Mutations in a minibinder directed at a ribosomal L7/L12-like protein

The target was a ribosomal L7/L12-like protein from Nocardiopsaceae, or possibly one domain of it.

Target sequence: MVVAVAGLFDRLLGGSQGPTPLTEEAIDEARLLIAEDKPIQAIKAIREHTGMGLVEAKSVADAIAEGRPVPGAPVANLADRARELRDQDRIADAVRLVATETGMTEDEAARFIGSLD

Starting sequence of the 88-residue minibinder: SLITKLALLAALDDVINGIKALGKLPPDKLKDFEDLKALVRYGDKKKNKDRIEDMHYSLAYFAIEVAPELGPTINALGVPYDAFMASP

Backbone model:
């Protein structure tokens, strides 16, 4: 009884990002649903992936539909973006991206980029 | 279970009453909310699971659009809905 009530209470208090971060997979699924003119299904998918509140899930869906930065999107995209620039032989652009986003020095950013797969 | 059903019905009533108090609940949406409540209260959940889900999210979307100031009340649907849908 107490455990079940505590679990329900914990869910009721979740008004921000849920315990599960918003993944690229969840964003991609929501983006496809919005492109199909199914924003309600996108909200459902976002909630099912993250446990965030209905209002917060709609805010994510709205950002996708409007082409705005997605709230709570994963930071791991920095590594992917830096790798993509590196693979295009745009090393200076990759270094500048990483240094700007992280505050590390350009030497540190170059080492970070060199460590990527 | 009866507890999860009653919790969801109470949360739905809080949303309905909040939107009504703002004067933003048209008769067709009130009927949709009452139809969802009837399905939750009297319906066979296993046979109507997809329909309950579609109505829940559609009405939540409507509520957020017309009454964003009721955000906490609307968010309070989430846990009883999840519990009701997960129960046998």
């Amino acid at each position: 009884m107490v455990v079940a009530v505590a679990g329900l209470f914990d869910r009721l208090l979740g008004g921000s990002q849920g315990p599960t971060p918003l993944t690229e997979e969840a964003i991609d699924e929501a983006r496809l649903l919005i492109a199909e003119d199914k924003p309600i299904q996108a909200i459902k998918a976002i909630r099912e992936h993250t446990g965030m509140g209905l209002v917060e899930a709609k805010s994510v869906a709205d950002a996708i539909a409007e082409g705005r930065p997605v709230p709570g999107a994963p930071v791991a995209n920095l590594a992917d973006r830096a790798r993509e620039l590196r693979d295009q032989d745009r090393i200076a652009d990759a270094v500048r991206l990483v240094a700007t986003e992280t505050g590390m020095t350009e030497d540190e950013a170059a080492r970070f980029i060199g460590s990527l797969d | 279970s009866l507890i999860t059903k009653l919790a969801l019905l109470a949360a739905l009533d809080d949303v309905i009453n909040g939107i009504k108090a703002l004067g933003k609940l048209p008769p067709d949406k009130l009927k949709d909310f009452e139809d969802l409540k009837a399905l939750v209260r009297y319906g066979d959940k296993k046979k109507n699971k997809d329909r309950i889900e579609d109505m829940h999210y559609s009405l939540a979307y409507f509520a957020i659009e017309v009454a964003p100031e009721l955000g906490p009340t609307i968010n309070a649907l989430g846990v009883p809905y999840d519990a009701f849908m997960a129960s046998p």

All structures were computer models, and the effects on binding were predicted from their interfaces rather than measured.

The first step introduced V79E and D82N into helix 4 of the binder and left predicted binding about the same. Neither residue at position 79 made steady contact with the target. N82 replaced the salt bridge to target R47 with a hydrogen bond, suggesting that a neutral polar partner could serve there. The starting design remained the parent sequence, the best design so far, on which each new variant was built.

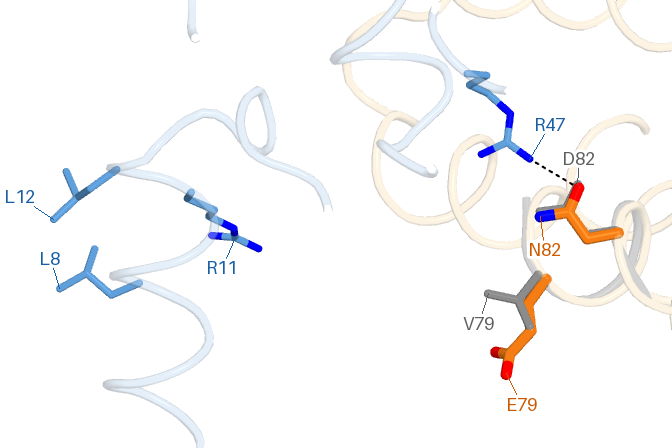
Binder mutations D82N and V79E, with old side chains in gray, new ones in orange, and target L8, R11, L12 and R47 in blue. Only one of the repeated predictions is pictured each time, with dashes for its possible hydrogen bonds; the description keeps to bonds found in a majority of the models.

Next, Y61W with I74T made the modelled interaction much weaker. Y61 in binder helix 3 had rested against target P39, I40, I43 and K58, and I74 in helix 4 against target L54. The variant could not be placed reliably, so the cause, perhaps extra bulk at 61 or lost hydrophobic surface at 74, remained uncertain.

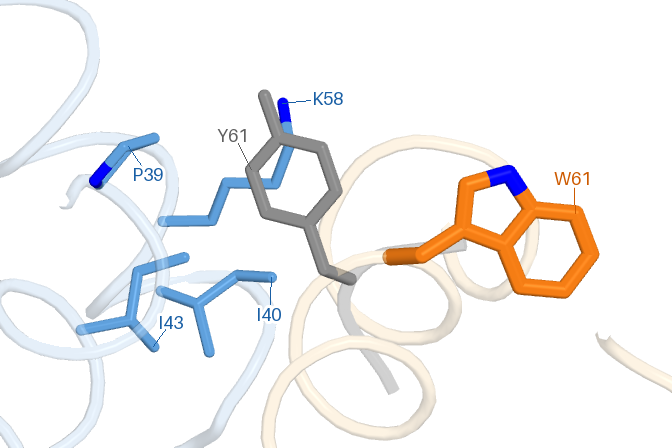
Y61W, overlaid on the parent's pose, with target P39, I40, I43 and K58.

The pair I64W and E65A ranked far worse. In helix 3 of the parent sequence, I64 lay among target L54, V55 and K58, while E65 formed a salt bridge with that lysine. No convincing binding mode emerged, possibly because tryptophan crowded the site while alanine removed a charge pair.

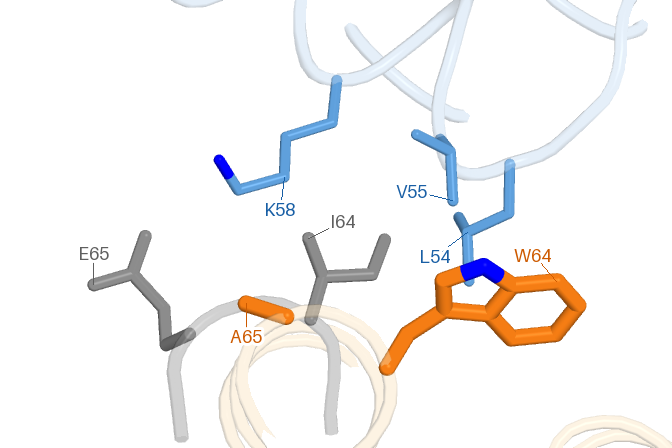
I64W and E65A beside target L54, V55 and K58.

In the fourth step, the binder mutations L8F and H56F were predicted to strengthen binding. H56 in helix 3 had only grazed target L54, whereas F56 packed against it, although binder L77 lost its contact with the same leucine. Position 8, in binder helix 1, had no steady target contact before or after. Covering the leucine with a nonpolar ring seemed the likelier explanation, but neither mutation was tested alone. Both were carried into the new parent sequence.

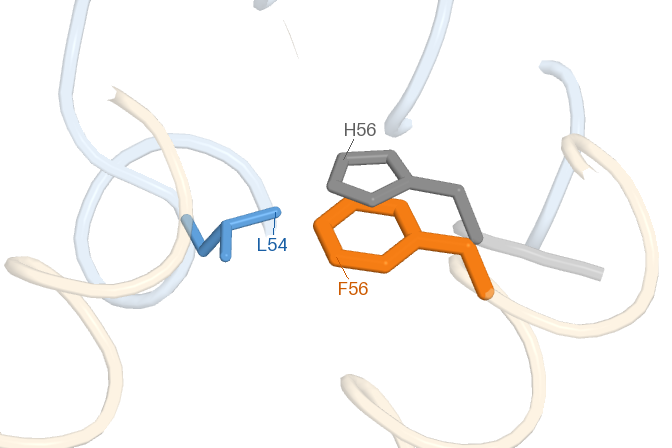
H56F next to target L54.

Combining E53Q with Y57W greatly weakened the modelled interaction. In helix 3, E53 had formed a salt bridge with target K44, and Y57 had contacted target I43, K44, R47 and L54 while hydrogen bonding to R47. The variant lacked a dependable pose, which could reflect the missing charge, the missing hydroxyl or the larger ring.

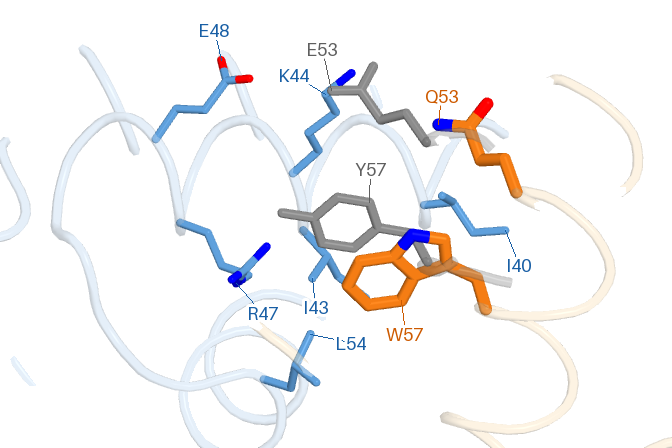
Y57W and E53Q with target I40, I43, K44, R47, E48 and L54.

The sixth step paired Y61W with I74W, and the design ranked worse. W61 kept the tyrosine's contacts with target I43 and K58 and added P39 and I40, while W74 retained target L54 but lost V55. The wider reach at 61 apparently did not offset the cost of fitting two large rings.

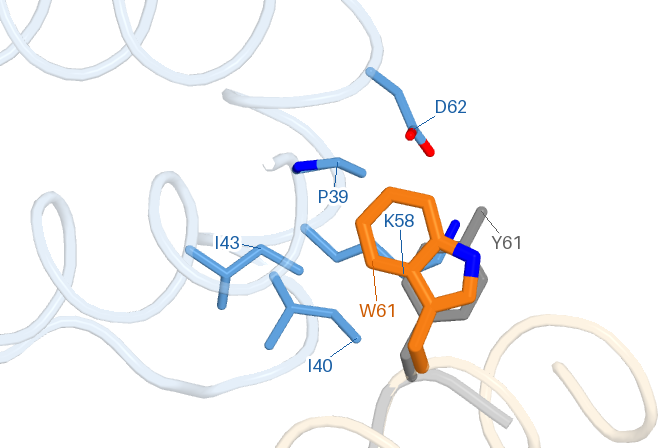
Y61W among target P39, I40, I43, K58 and D62.

Y57A and G71S together were predicted to weaken binding greatly. Alanine removed the ring and hydroxyl that had engaged target I43, K44, R47 and L54, and the binder's placement became uncertain. Since G71 in helix 4 had merely brushed target V55, loss of the tyrosine was the more plausible cause.

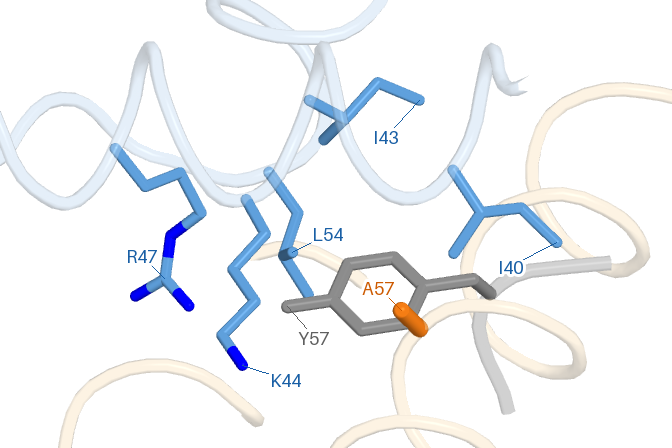
Y57A facing target I40, I43, K44, R47 and L54.

With I74K and N75S, both in helix 4, the design ranked far worse. I74 had contacted target L54 and V55, and N75 had hydrogen bonded to the backbone of both and to target E56. No reliable complex was obtained. Serine may have been too short to preserve those bonds, and lysine would have brought a charge to a hydrophobic patch.

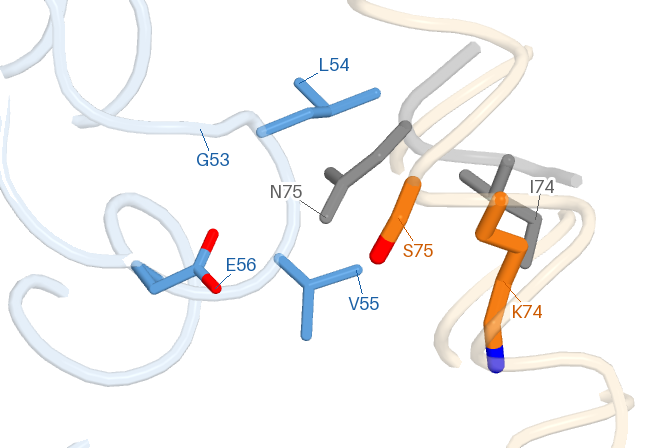
N75S and I74K with target G53, L54, V55 and E56.

The modelled interaction became weaker in the ninth step, under E53M and I74L. M53 still lay against target K44 but could not form a salt bridge, and L74 kept target V55 while losing L54. These losses seemed to outweigh any relief of the repulsion between binder E53 and target E48.

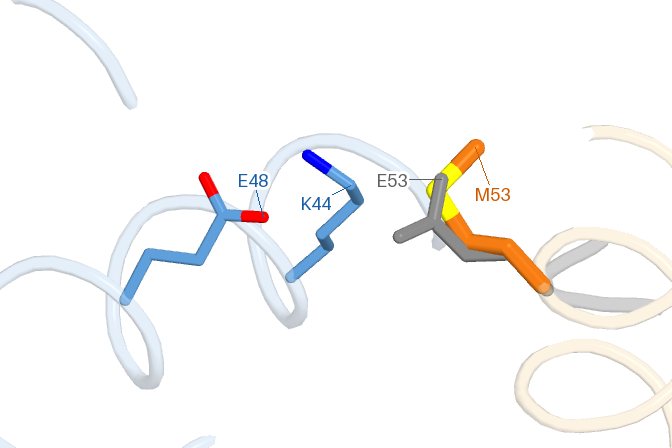
E53M near target K44 and E48.

Y61L and Y81F left the ranking essentially unchanged and were not retained. L61 contacted target I40 as well as I43 and K58, and position 81 in helix 4 still only skimmed target R47. Elsewhere, binder Y57 gained target I40, but E65 lost target K58 and I74 lost target L54. Gains and losses may have cancelled, and an aromatic ring at 61 appeared dispensable.

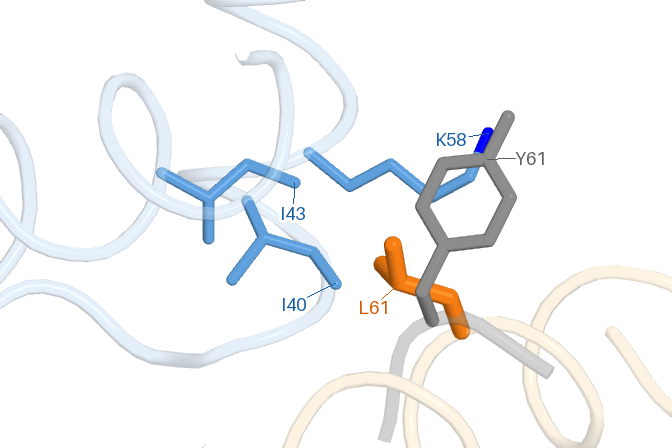
Y61L with target I40, I43 and K58.

Introducing E53Y and F56Q sharply weakened predicted binding. These mutations removed the acidic partner of target K44 and the ring that had covered target L54. Either loss could have mattered, but the model gave no trustworthy arrangement in which to examine them.

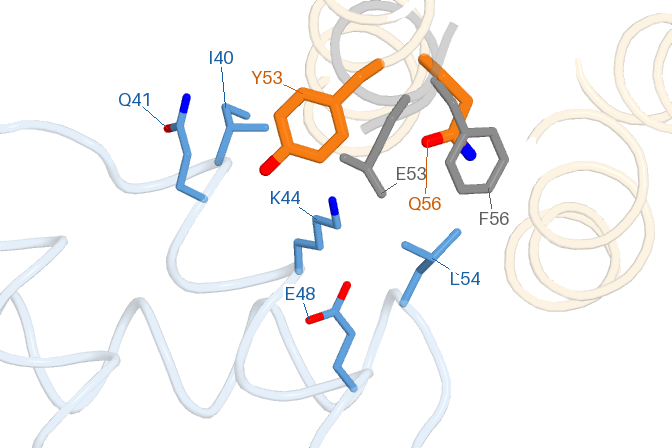
E53Y and F56Q with target I40, Q41, K44, E48 and L54.

The twelfth step, E65K with G78D, ranked worse. In helix 4, D78 kept the glycine's backbone hydrogen bond to target R47, added a salt bridge to it, and packed against target R47, G53 and L54. Binder L77 also regained target L54. However, K65 lost contact with target K58, as might be expected of like charges, while I74 lost target L54 and N75 its bond to target E56. The new charge pair apparently could not compensate.

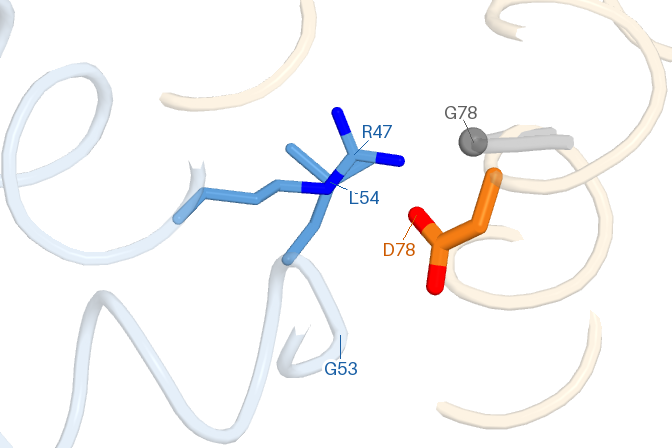
G78D beside target R47, G53 and L54.

When Y57W was combined with N75T, the modelled interaction was much weaker. Y57 had hydrogen bonded to target R47, and N75 to target L54, V55 and E56. Neither a bulkier indole nor a short, branched threonine was likely to reproduce that geometry, although the pose was too uncertain to confirm this.

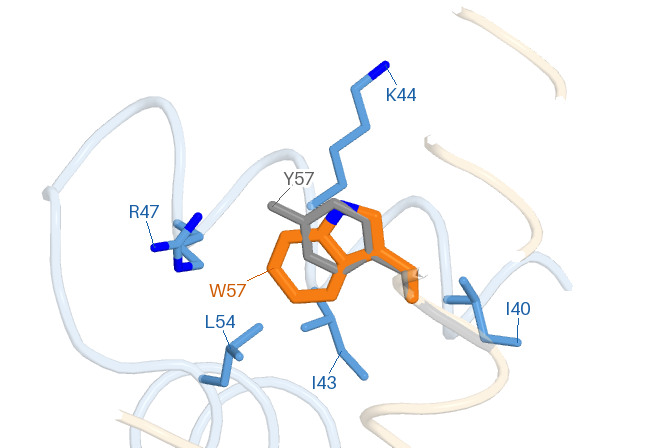
Y57W, overlaid on the parent's pose, with target I40, I43, K44, R47 and L54.

E65Y and Y81Q were then predicted to weaken binding. Y65 made no steady contact where the glutamate had paired with target K58, Q81 remained at the fringe of target R47, and the binder shifted on the target. The lost salt bridge may have contributed.

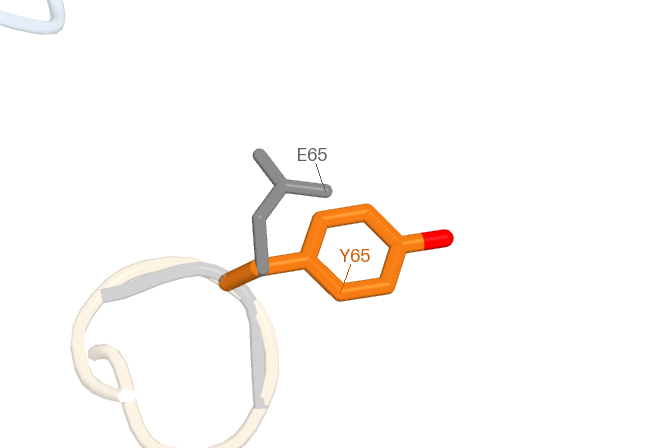
E65Y, with the parent overlaid on the new pose and no target residue near enough to be drawn.

In the fifteenth step, F56W and E65L ranked far worse. W56 lay against target L54 as phenylalanine had, while L65 lost the packing and salt bridge with target K58. These contacts did not explain the size of the decline, since other variants had lost that bridge at less cost.

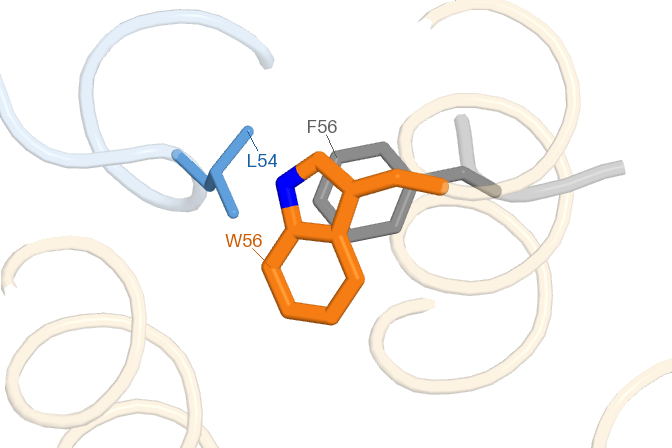
F56W next to target L54.

The combination of I74L and G78E gave a weaker modelled interaction. E78 formed a salt bridge with target R47 and a hydrogen bond to the backbone of target L54, but the glycine's backbone bond to R47 disappeared. L74 now scarcely reached target L54 and V55, and N75 lost its bond to target E56. As with aspartate, a side chain at 78 may have unsettled the neighbouring contacts.

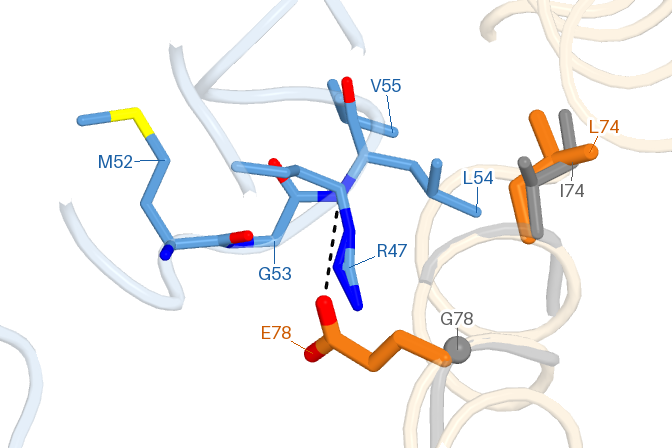
G78E and I74L, with the parent overlaid on the new pose, near target R47, M52, G53, L54 and V55.

Y61Q with D82W ranked worse. Q61 kept target K58 but lost I43, and W82 exchanged the salt bridge to target R47 for packing against target L8, R11 and R47. Binder Y57, L77 and V79 also gained contacts with target I40, L54 and L12, respectively. The broader footprint seemed to be worth less than the interactions it replaced.

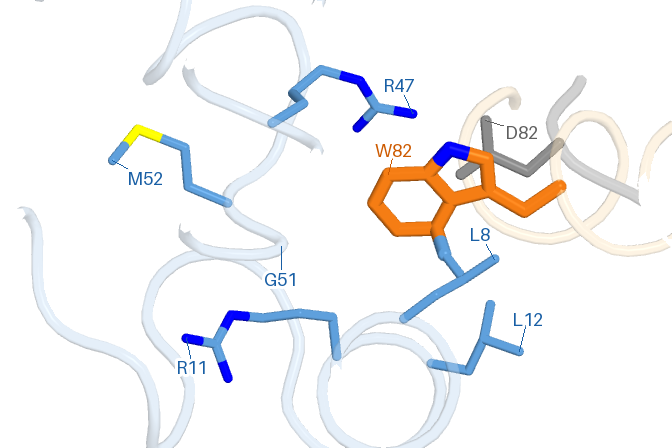
D82W with target L8, R11, L12, R47, G51 and M52.

In the eighteenth step, S58R and Y61N in helix 3 were predicted to strengthen binding greatly. Binder R58 packed against target I40, which the serine had hardly reached. N61 retained target I43 and K58, added I40, and hydrogen bonded to K58. The long arginine chain may have helped cover the isoleucine while the compact amide gave the lysine a polar partner, but their contributions were not separated. Both mutations were kept.

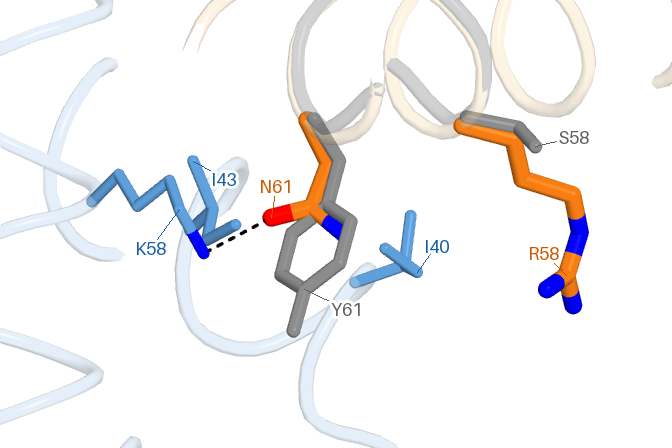
Y61N and S58R with target I40, I43 and K58.

The best design overall therefore carried L8F, H56F, S58R and Y61N. It ranked far better than the starting design, and its interface was predicted with confidence.

Final sequence: SLITKLAFLAALDDVINGIKALGKLPPDKLKDFEDLKALVRYGDKKKNKDRIEDMFYRLANFAIEVAPELGPTINALGVPYDAFMASP

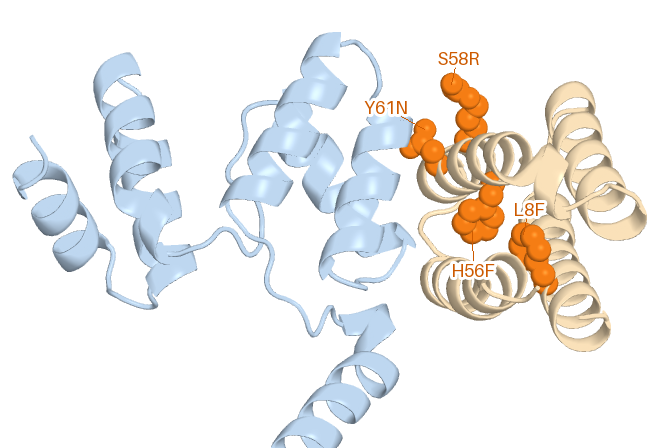
The final complex, with the target in pale blue, the binder in pale orange and side chains that differ from the start as orange spheres.

Taken together, the predictions favored a binder whose helices 3 and 4 surrounded target L54 and V55 with nonpolar surface, supplied by F56, Y57, A60, I64 and I74. Tyrosine at 57 also hydrogen bonded to target R47, and asparagine at 75 to target E56 and the adjacent backbone; every variant that replaced either ranked far worse. Around this core, binder E53, E65 and D82 paired with target K44, K58 and R47, respectively, although asparagine was tolerated at 82. Near target I40, I43 and K58, the favored combination was a long arginine at binder position 58 and a small hydrogen-bonding amide at 61.

Because mutations came in pairs, the preferences at single positions remained inferences. Within that limit, the predictions favored avoiding tryptophan at 56, 57, 61, 64, 74 and 82, keeping the acids at 53 and 65 and the isoleucine at 74, and leaving glycine at 78, where its backbone could bond to target R47 without an added acidic side chain.